A nanobody against a cupin domain protein from Actinomycetota

The surface that this nanobody covered on its target, a cupin domain-containing protein from Actinomycetota, was assembled from three stretches of chain: a strand and loop near the N-terminus, a short segment further along, and a proline-rich tail. All structures and outcomes described here were computed, and none was measured.

Target sequence: MSPVVPIAARRRHETPAGVMTTLASPTLGATTRLSLWEVAMAAGASGPLHTIDSEQIWTLFEGEIAITVGERREVLRPGDTLAVAGGVGRQVQATTDARLLVCGNGDAVASVPGQPTPLGTPPWIA

Starting nanobody: QVQLQESGGGLVQAGGSLKLSCTASGLTSYLGAMGWFRQIARKKREFVASINLGSGKTNYLDSVKGRFIISRDDAKNTLYLQMNSLKPEDTAVYYCAAAVFSDGYMNENQALYWGQGTQVTVSS

Structure prediction before any mutation:
């Protein structure tokens, strides 16, 4: 089996917040720990407040987003990279059409702050 | 976290129609898909229809395609199932379900939230 994951093999998930496209993960390209996916958001889109139980790296390639991480609000422009610690609440807002890459653990679990039952591992991460 | 309440079930003659409703409340902004399942007496629940809340794309059980129409009203957080040309084999308890994640069909394992069910009985 070729180690290359071609663009045609990418796995796409459409959500109200945006389109998630898996580039590589434990179930796509047989990584052992890491997942890499693209997020595309339309201008004005907002994701929900949530936590992830492990670290993520966010890199913006197109447009502009604001991300609230804990009590801090960060604005990312093309080329900016942000590390988001596990367990910290985050919420993303696109001010323009935006495209970004996110890397994190393939077994990451998403939760809603203040709720006891986790949401599970998002399928674009798994 | 999310509560689902169904309505619209009842008794109907074969060939008739019913429209089921499901109102979602609570933390609904986290939902990625909603759908309908049904349970025929003493059988496993089976998928009926779903709608992806991101794309609006719909999927249907083959035996209901062309007869059932799933739709939603985002302003009211309400999911609908228009059931036309009903047959006795459609008799079941119909459940509204919601999932955070979906990649087409909403299988039972993806559904995190369920309603109480509403009985649909189709007489011949």
């Amino acid at each position: 089996m070729s180690p290359v994951v071609p663009i045609a093999a990418r796995r796409r998930h459409e959500t109200p917040a945006g389109v998630m496209t898996t580039l590589a993960s434990p179930t796509l390209g047989a990584t052992t720990r890491l997942s890499l996916w693209e997020v595309a958001m339309a201008a004005g889109a907002s994701g929900p407040l949530h936590t992830i139980d492990s670290e993520q790296i966010w890199t913006l390639f197109e447009g502009e987003i604001a991300i609230t991480v804990g009590e801090r609000r960060e604005v990312l422009r093309p080329g900016d990279t942000l590390a988001v610690a596990g367990g910290v609440g985050r919420q993303v807002q696109a001010t323009t059409d935006a495209r970004l890459l996110v890397c994190g653990n393939g077994d990451a679990v998403a939760s809603v702050p203040g709720q006891p039952t986790p949401l599970g591992t998002p399928p674009w991460i798994a | 976290q999310v509560q689902l309440q169904e309505s619209g079930g009842g008794l109907v003659q074969a060939g008739g129609s019913l429209k089921l409703s499901c109102t979602a409340s609570g933390l609904t902004s986290y939902l990625g898909a909603m759908g309908w399942f049904r349970q025929i007496a003493r059988k496993k629940r089976e998928f009926v229809a779903s709608i992806n809340l991101g794309s609006g794309k719909t999927n249907y059980l083959d035996s209901v395609k062309g007869r059932f129409i799933i739709s939603r009203d985002d302003a009211k957080n309400t999911l609908y199932l228009q059931m036309n040309s009903l047959k006795p084999e459609d008799t079941a308890v119909y459940y509204c379900a919601a999932a955070v994640f979906s990649d087409g069909y909403m299988n039972e394992n993806q559904a995190l939230y369920w309603g109480q069910g509403t009985q649909v009985t189709v007489s011949s």

Numbering runs sequentially along each chain, without an antibody scheme. In the starting model, the binder's Tyr30 in CDR1 lay against target Pro48, Leu49, Val112 and Leu119 and hydrogen-bonded to the Leu49 backbone. Binder Gln1 and Leu27 met target Gln115, and Ser55 in CDR2 met target Glu14. From CDR3, Val100 touched target Leu119, while Phe101 lay along the tail from Leu119 to Trp124.

Candidate 1. Changing tyrosine 30 to glutamate in CDR1 was predicted to disfavor binding. The ring had covered a largely nonpolar patch around target Pro48 and Leu119, and with a carboxylate there the binder could not be placed reliably. A charged group was probably a poor replacement in this arrangement.

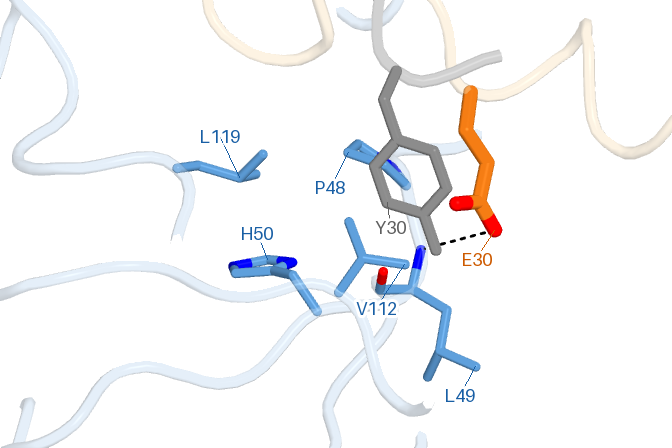
Tyrosine 30 to glutamate near target Pro48, Leu49, Val112 and Leu119, with the old side chain gray, the new one orange and target residues blue. Dashes in these pictures mark polar contacts in a single prediction; a bond that most other predictions lack is treated as absent in the text.

Candidate 2. Predicted binding under tyrosine 30 to serine was impaired. Serine kept a hydroxyl but had neither the reach nor the surface of tyrosine, and no dependable complex emerged, suggesting that polarity alone was insufficient.

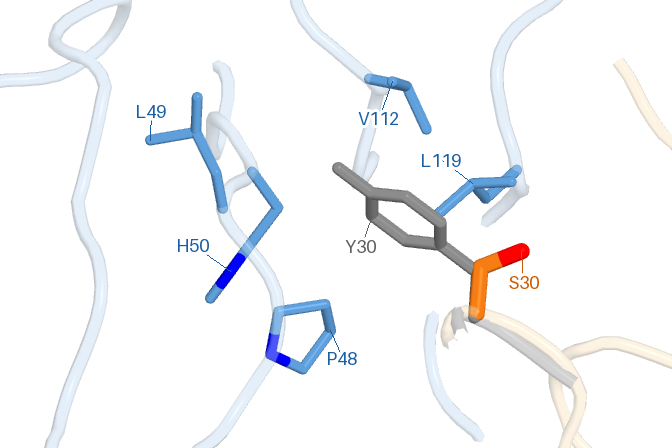
Tyrosine 30 to serine, overlaid on the earlier pose, near target Pro48, Leu49, Val112 and Leu119.

Candidate 3. After tyrosine 105 to arginine in CDR3, the binder was expected to hold the target more tightly than the running best. Neither side chain made lasting contact with the target, so the contacts did not explain the gain. Arg105 was carried forward.

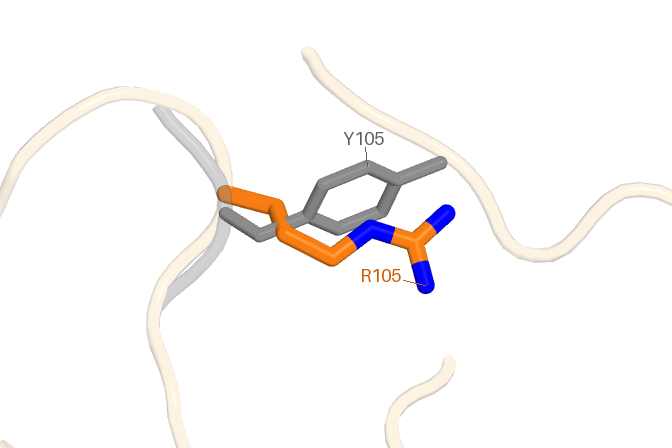
Tyrosine 105 to arginine, with no target residue near enough to draw.

Candidate 4. Serine 55 to alanine in CDR2 disfavored binding in the prediction. Serine had rested against target Glu14, whereas the alanine variant had no well-defined placement. Only a hydroxyl was removed, so the acidic neighbor may have preferred a polar partner.

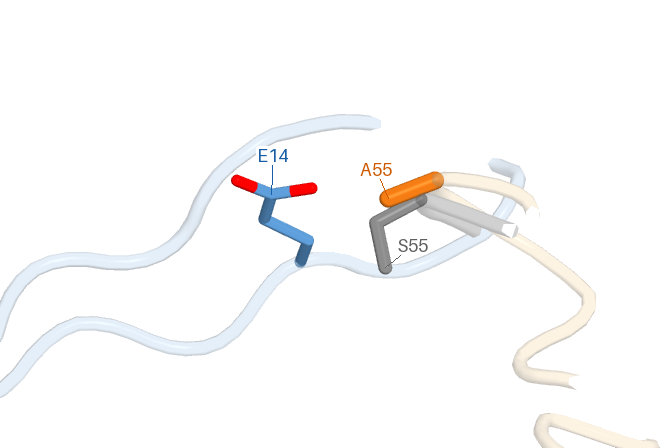
Serine 55 to alanine beside target Glu14.

Candidate 5. With leucine 27 to valine, tyrosine 30 to histidine, glycine 54 to serine and serine 102 to glutamate together, modelled binding was severely impaired. Leu27 and Tyr30 had both rested on the target, Gly54 had grazed its Glu14 to Pro16 stretch, and Ser102 had had no regular partner. The binding geometry became uncertain, and no single substitution could be blamed.

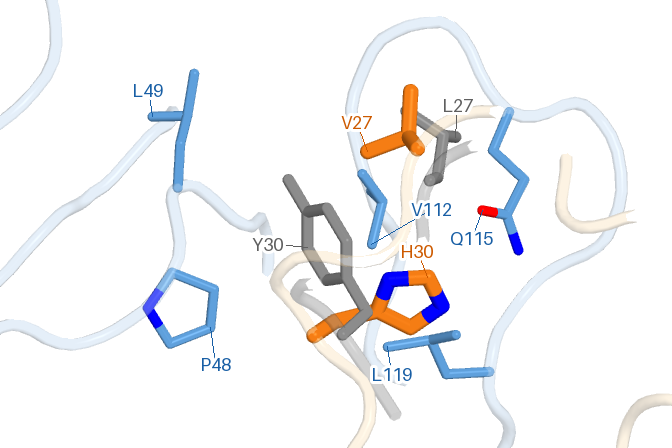
Tyrosine 30 to histidine and leucine 27 to valine near target Pro48, Leu49, Gln115 and Leu119.

Candidate 6. After tyrosine 30 to valine, the computed hold was looser than that of the running best. Valine was nonpolar, like the patch beneath the ring, but gave no trustworthy pose. It was probably too short to span target Pro48 and Leu119.

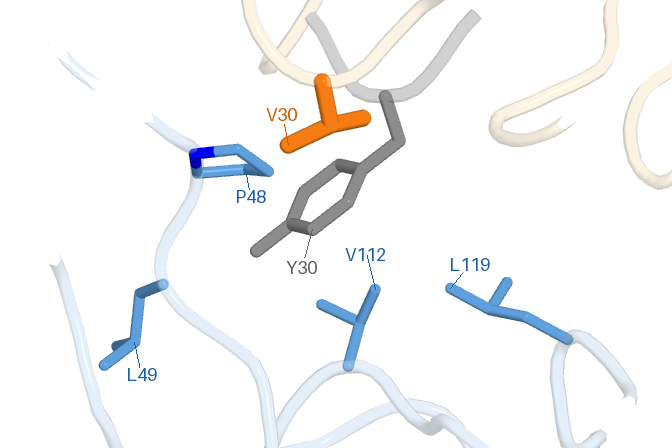
Tyrosine 30 to valine near target Pro48, Leu49, Val112 and Leu119.

Candidate 7. Leucine 53 to glutamate in CDR2 was predicted to disfavor binding strongly. Leucine had only brushed target Pro16, yet the variant could not be positioned with confidence. So light a contact hardly explained the loss, although a charge beside the proline ring may have been costly.

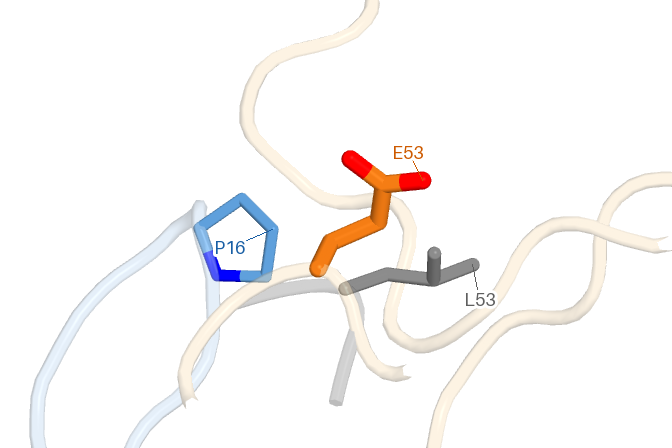
Leucine 53 to glutamate beside target Pro16.

Candidate 8. Under tyrosine 30 to threonine, glycine 32 to serine, glycine 54 to alanine and serine 55 to asparagine, predicted binding was roughly preserved. The binder shifted, leaving Thr30 only grazing target Pro48. Ser32 settled on target Thr15, Ala54 covered Glu14 to Pro16, and Asn55 hydrogen-bonded to Glu14. Binder Val100 and Phe101 reached target Pro48, and Phe101 also met His50, but Leu27 left target Gln115, Val100 left Leu119 and Phe101 left Pro123. Gains and losses apparently balanced, and the set was not kept.

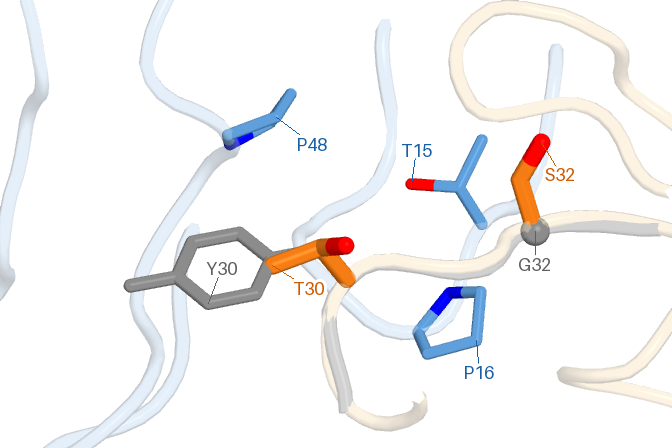
Tyrosine 30 to threonine and glycine 32 to serine near target Thr15, Pro16 and Pro48, with the old binder overlaid on the new pose.

Candidate 9. After tyrosine 30 to asparagine, the binder was expected to hold far more loosely than the running best. The ring's contacts gave way to an unresolved pose. Although an amide can hydrogen-bond, it presumably could not replace that broad nonpolar face.

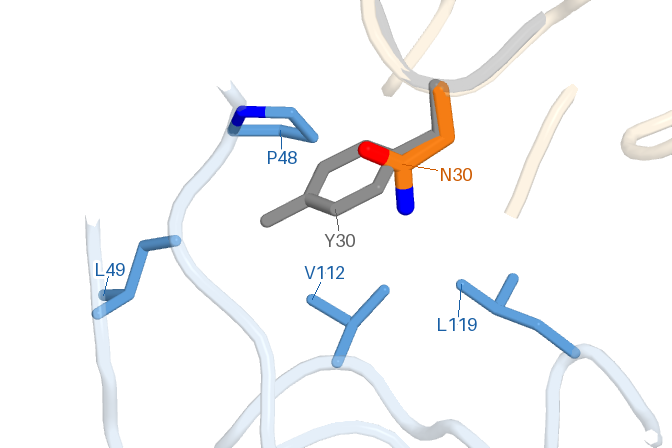
Tyrosine 30 to asparagine, overlaid on the earlier pose, near target Pro48, Leu49, Val112 and Leu119.

Candidate 10. Phenylalanine 101 to valine in CDR3 strongly disfavored modelled binding. The phenyl ring had lain along the target's tail, including Pro122, Pro123 and Trp124, and valine yielded no reliable complex. Prolines and tryptophan make good partners for an aromatic ring, which a small branched side chain probably could not match.

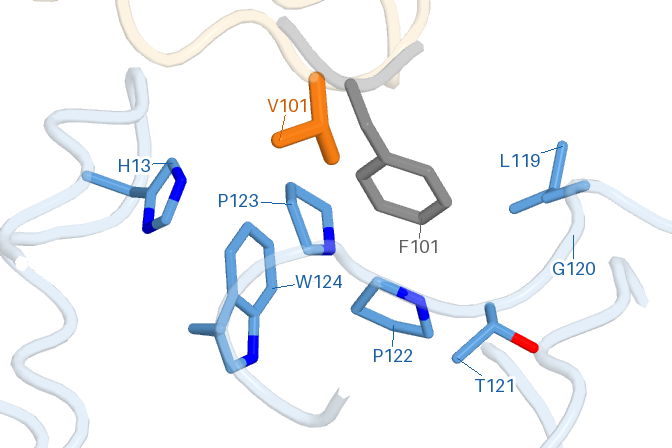
Phenylalanine 101 to valine, overlaid on the earlier pose, near target His13 and Leu119 through Trp124.

Candidate 11. Predicted binding under serine 55 to glutamate was greatly impaired. The contact with target Glu14 was replaced by an uncertain placement, plausibly because two carboxylates repelled each other. Together with the alanine result, this pointed toward a neutral polar group here.

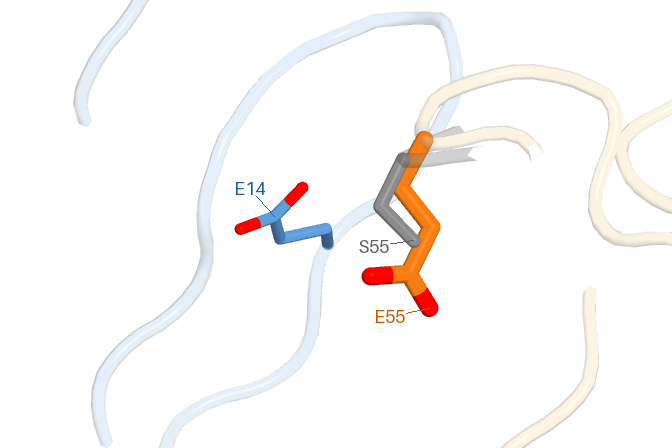
Serine 55 to glutamate beside target Glu14.

Candidate 12. After tyrosine 30 to glutamate, glycine 54 to alanine, serine 55 to asparagine and leucine 112 to alanine, the computed hold was far tighter than that of the running best. The binder shifted, with Glu30 against target Pro48, Ala54 on Thr15 and Pro16, and Asn55 hydrogen-bonded to Glu14. In CDR3, binder Ala112 met target Leu119, where the leucine had made no steady contact. Val100 moved from target Leu119 to Pro48 and Val112, Phe101 exchanged Pro123 for Pro48, and Leu27 left Gln115. Glu30 had been unfavorable alone, so its effect seemed to depend on the new arrangement. No substitution could be credited individually, and all four were carried forward.

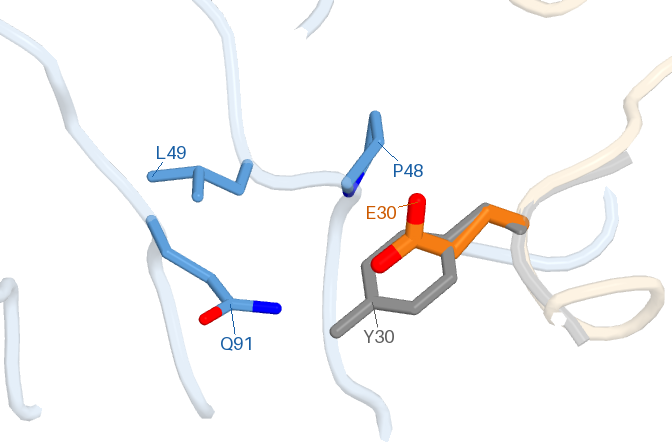
Tyrosine 30 to glutamate near target Pro48, Leu49 and Gln91, with the old binder overlaid on the new pose.

Candidate 13. Serine 102 to alanine, aspartate 103 to serine, alanine 111 to glycine and tyrosine 113 to valine, all in CDR3, were together predicted to disfavor binding strongly. Asp103 had lain against target His13 and hydrogen-bonded to it, while the others had touched the target only lightly. No convincing pose remained. Losing that bond was a plausible cause, but it was not isolated.

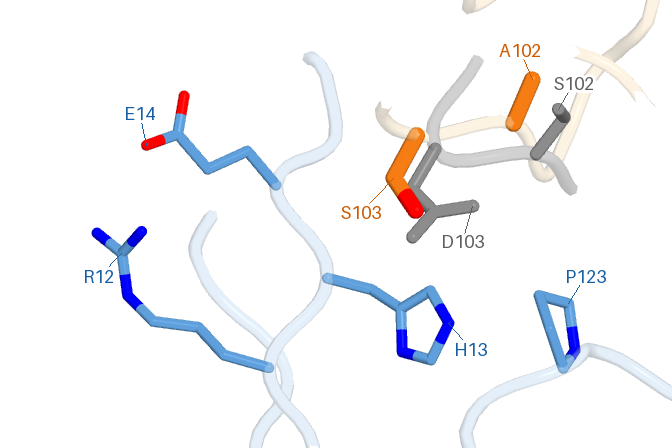
Aspartate 103 to serine and serine 102 to alanine near target Arg12, His13, Glu14 and Pro123.

Candidate 14. Modelled binding under glycine 32 to serine in CDR1 was improved. Glycine had merely skimmed target Pro16, whereas serine sat against Thr15, and binder Ala54 gained contact with target Glu14. A small polar side chain apparently filled spare room beside the threonine. Ser32 was carried forward.

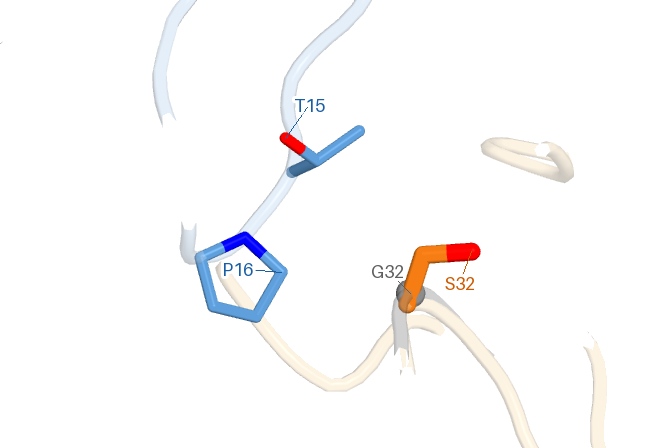
Glycine 32 to serine near target Thr15 and Pro16.

Candidate 15. After glutamine 110 to tyrosine in CDR3, the binder was expected to hold more loosely than the running best. Glutamine had brushed target Leu119 and Pro123. The tyrosine lay more fully on Pro123, but binder Ala54 lost target Glu14, so the added bulk may have disturbed the fit elsewhere.

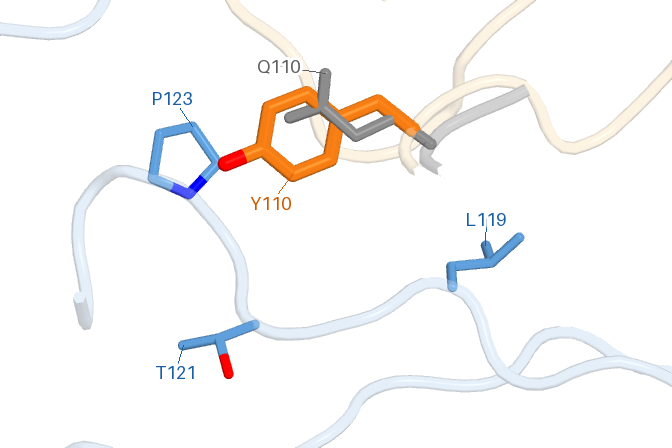
Glutamine 110 to tyrosine near target Leu119, Thr121 and Pro123.

Candidate 16. Alanine 111 to valine in CDR3 had an essentially neutral influence on predicted binding. Both residues only grazed target Leu119, so the extra carbons seemed to find nothing further to cover. Alanine was retained.

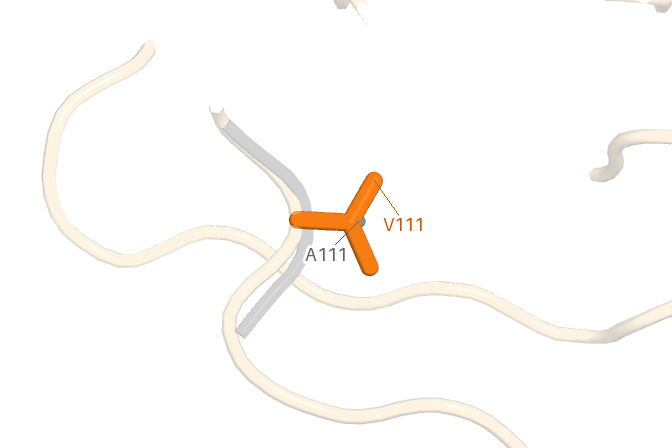
Alanine 111 to valine, with no target residue near enough to draw.

Candidate 17. Computed binding under serine 32 to aspartate was severely impaired. Aspartate kept the contact with target Thr15 and added Pro16, so lost contact was not the explanation. More likely, a carboxylate was costly to bury against these uncharged residues. Ser32 stayed.

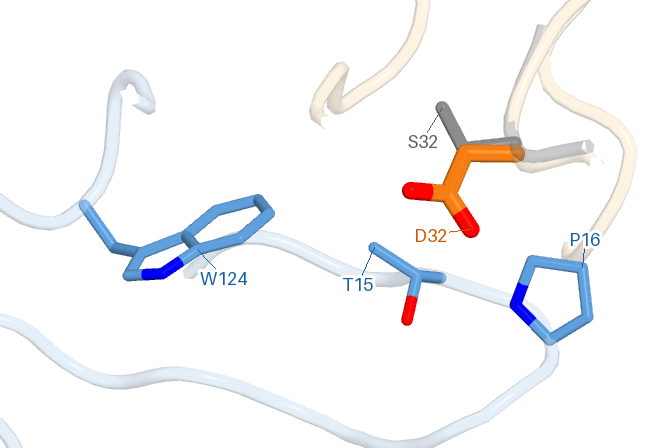
Serine 32 to aspartate near target Thr15, Pro16 and Trp124.

The best design overall was candidate 14, which carried Glu30, Ser32, Ala54, Asn55, Arg105 and Ala112. It was predicted to bind far better than the starting nanobody, with a confidently modelled interface.

Final nanobody: QVQLQESGGGLVQAGGSLKLSCTASGLTSELSAMGWFRQIARKKREFVASINLANGKTNYLDSVKGRFIISRDDAKNTLYLQMNSLKPEDTAVYYCAAAVFSDGRMNENQAAYWGQGTQVTVSS

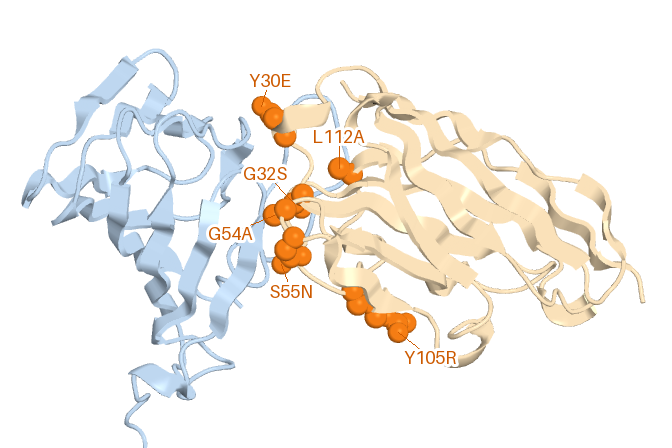
The final complex, with the target pale blue, the binder pale orange and the side chains that differ from the start as orange spheres.

The predictions favored a nonpolar CDR3 center with an aromatic ring at binder position 101. In the final model, Phe101 lay against target Pro48, His50, Ala110, Val112, Leu119, Pro122 and Trp124. It was supported by binder Val100 on target Pro48 and Val112, binder Ala112 on target Leu119, and Tyr113 on target Gln115. Along the target's His13 to Pro16 stretch, the favored design offered small side chains and hydrogen-bonding groups: Ser32 and Ala54 fitted closely, Asn52 bonded to the Glu14 backbone, Asn55 to Glu14, and Asp103 to His13. Arginine was preferred at binder position 105, for reasons the contacts did not reveal.

The preference at binder position 30 depended on context. Tyrosine beat every single replacement tried in the original pose, whereas the shifted pose accommodated glutamate, which finally rested on target Pro48 and hydrogen-bonded to Gln91 and the Leu49 backbone. The predictions argued against acidic residues at binder positions 32, 53 and 55, against alanine at 55, valine at 101 and tyrosine at 110, and against trimming positions 102, 103, 111 and 113 together.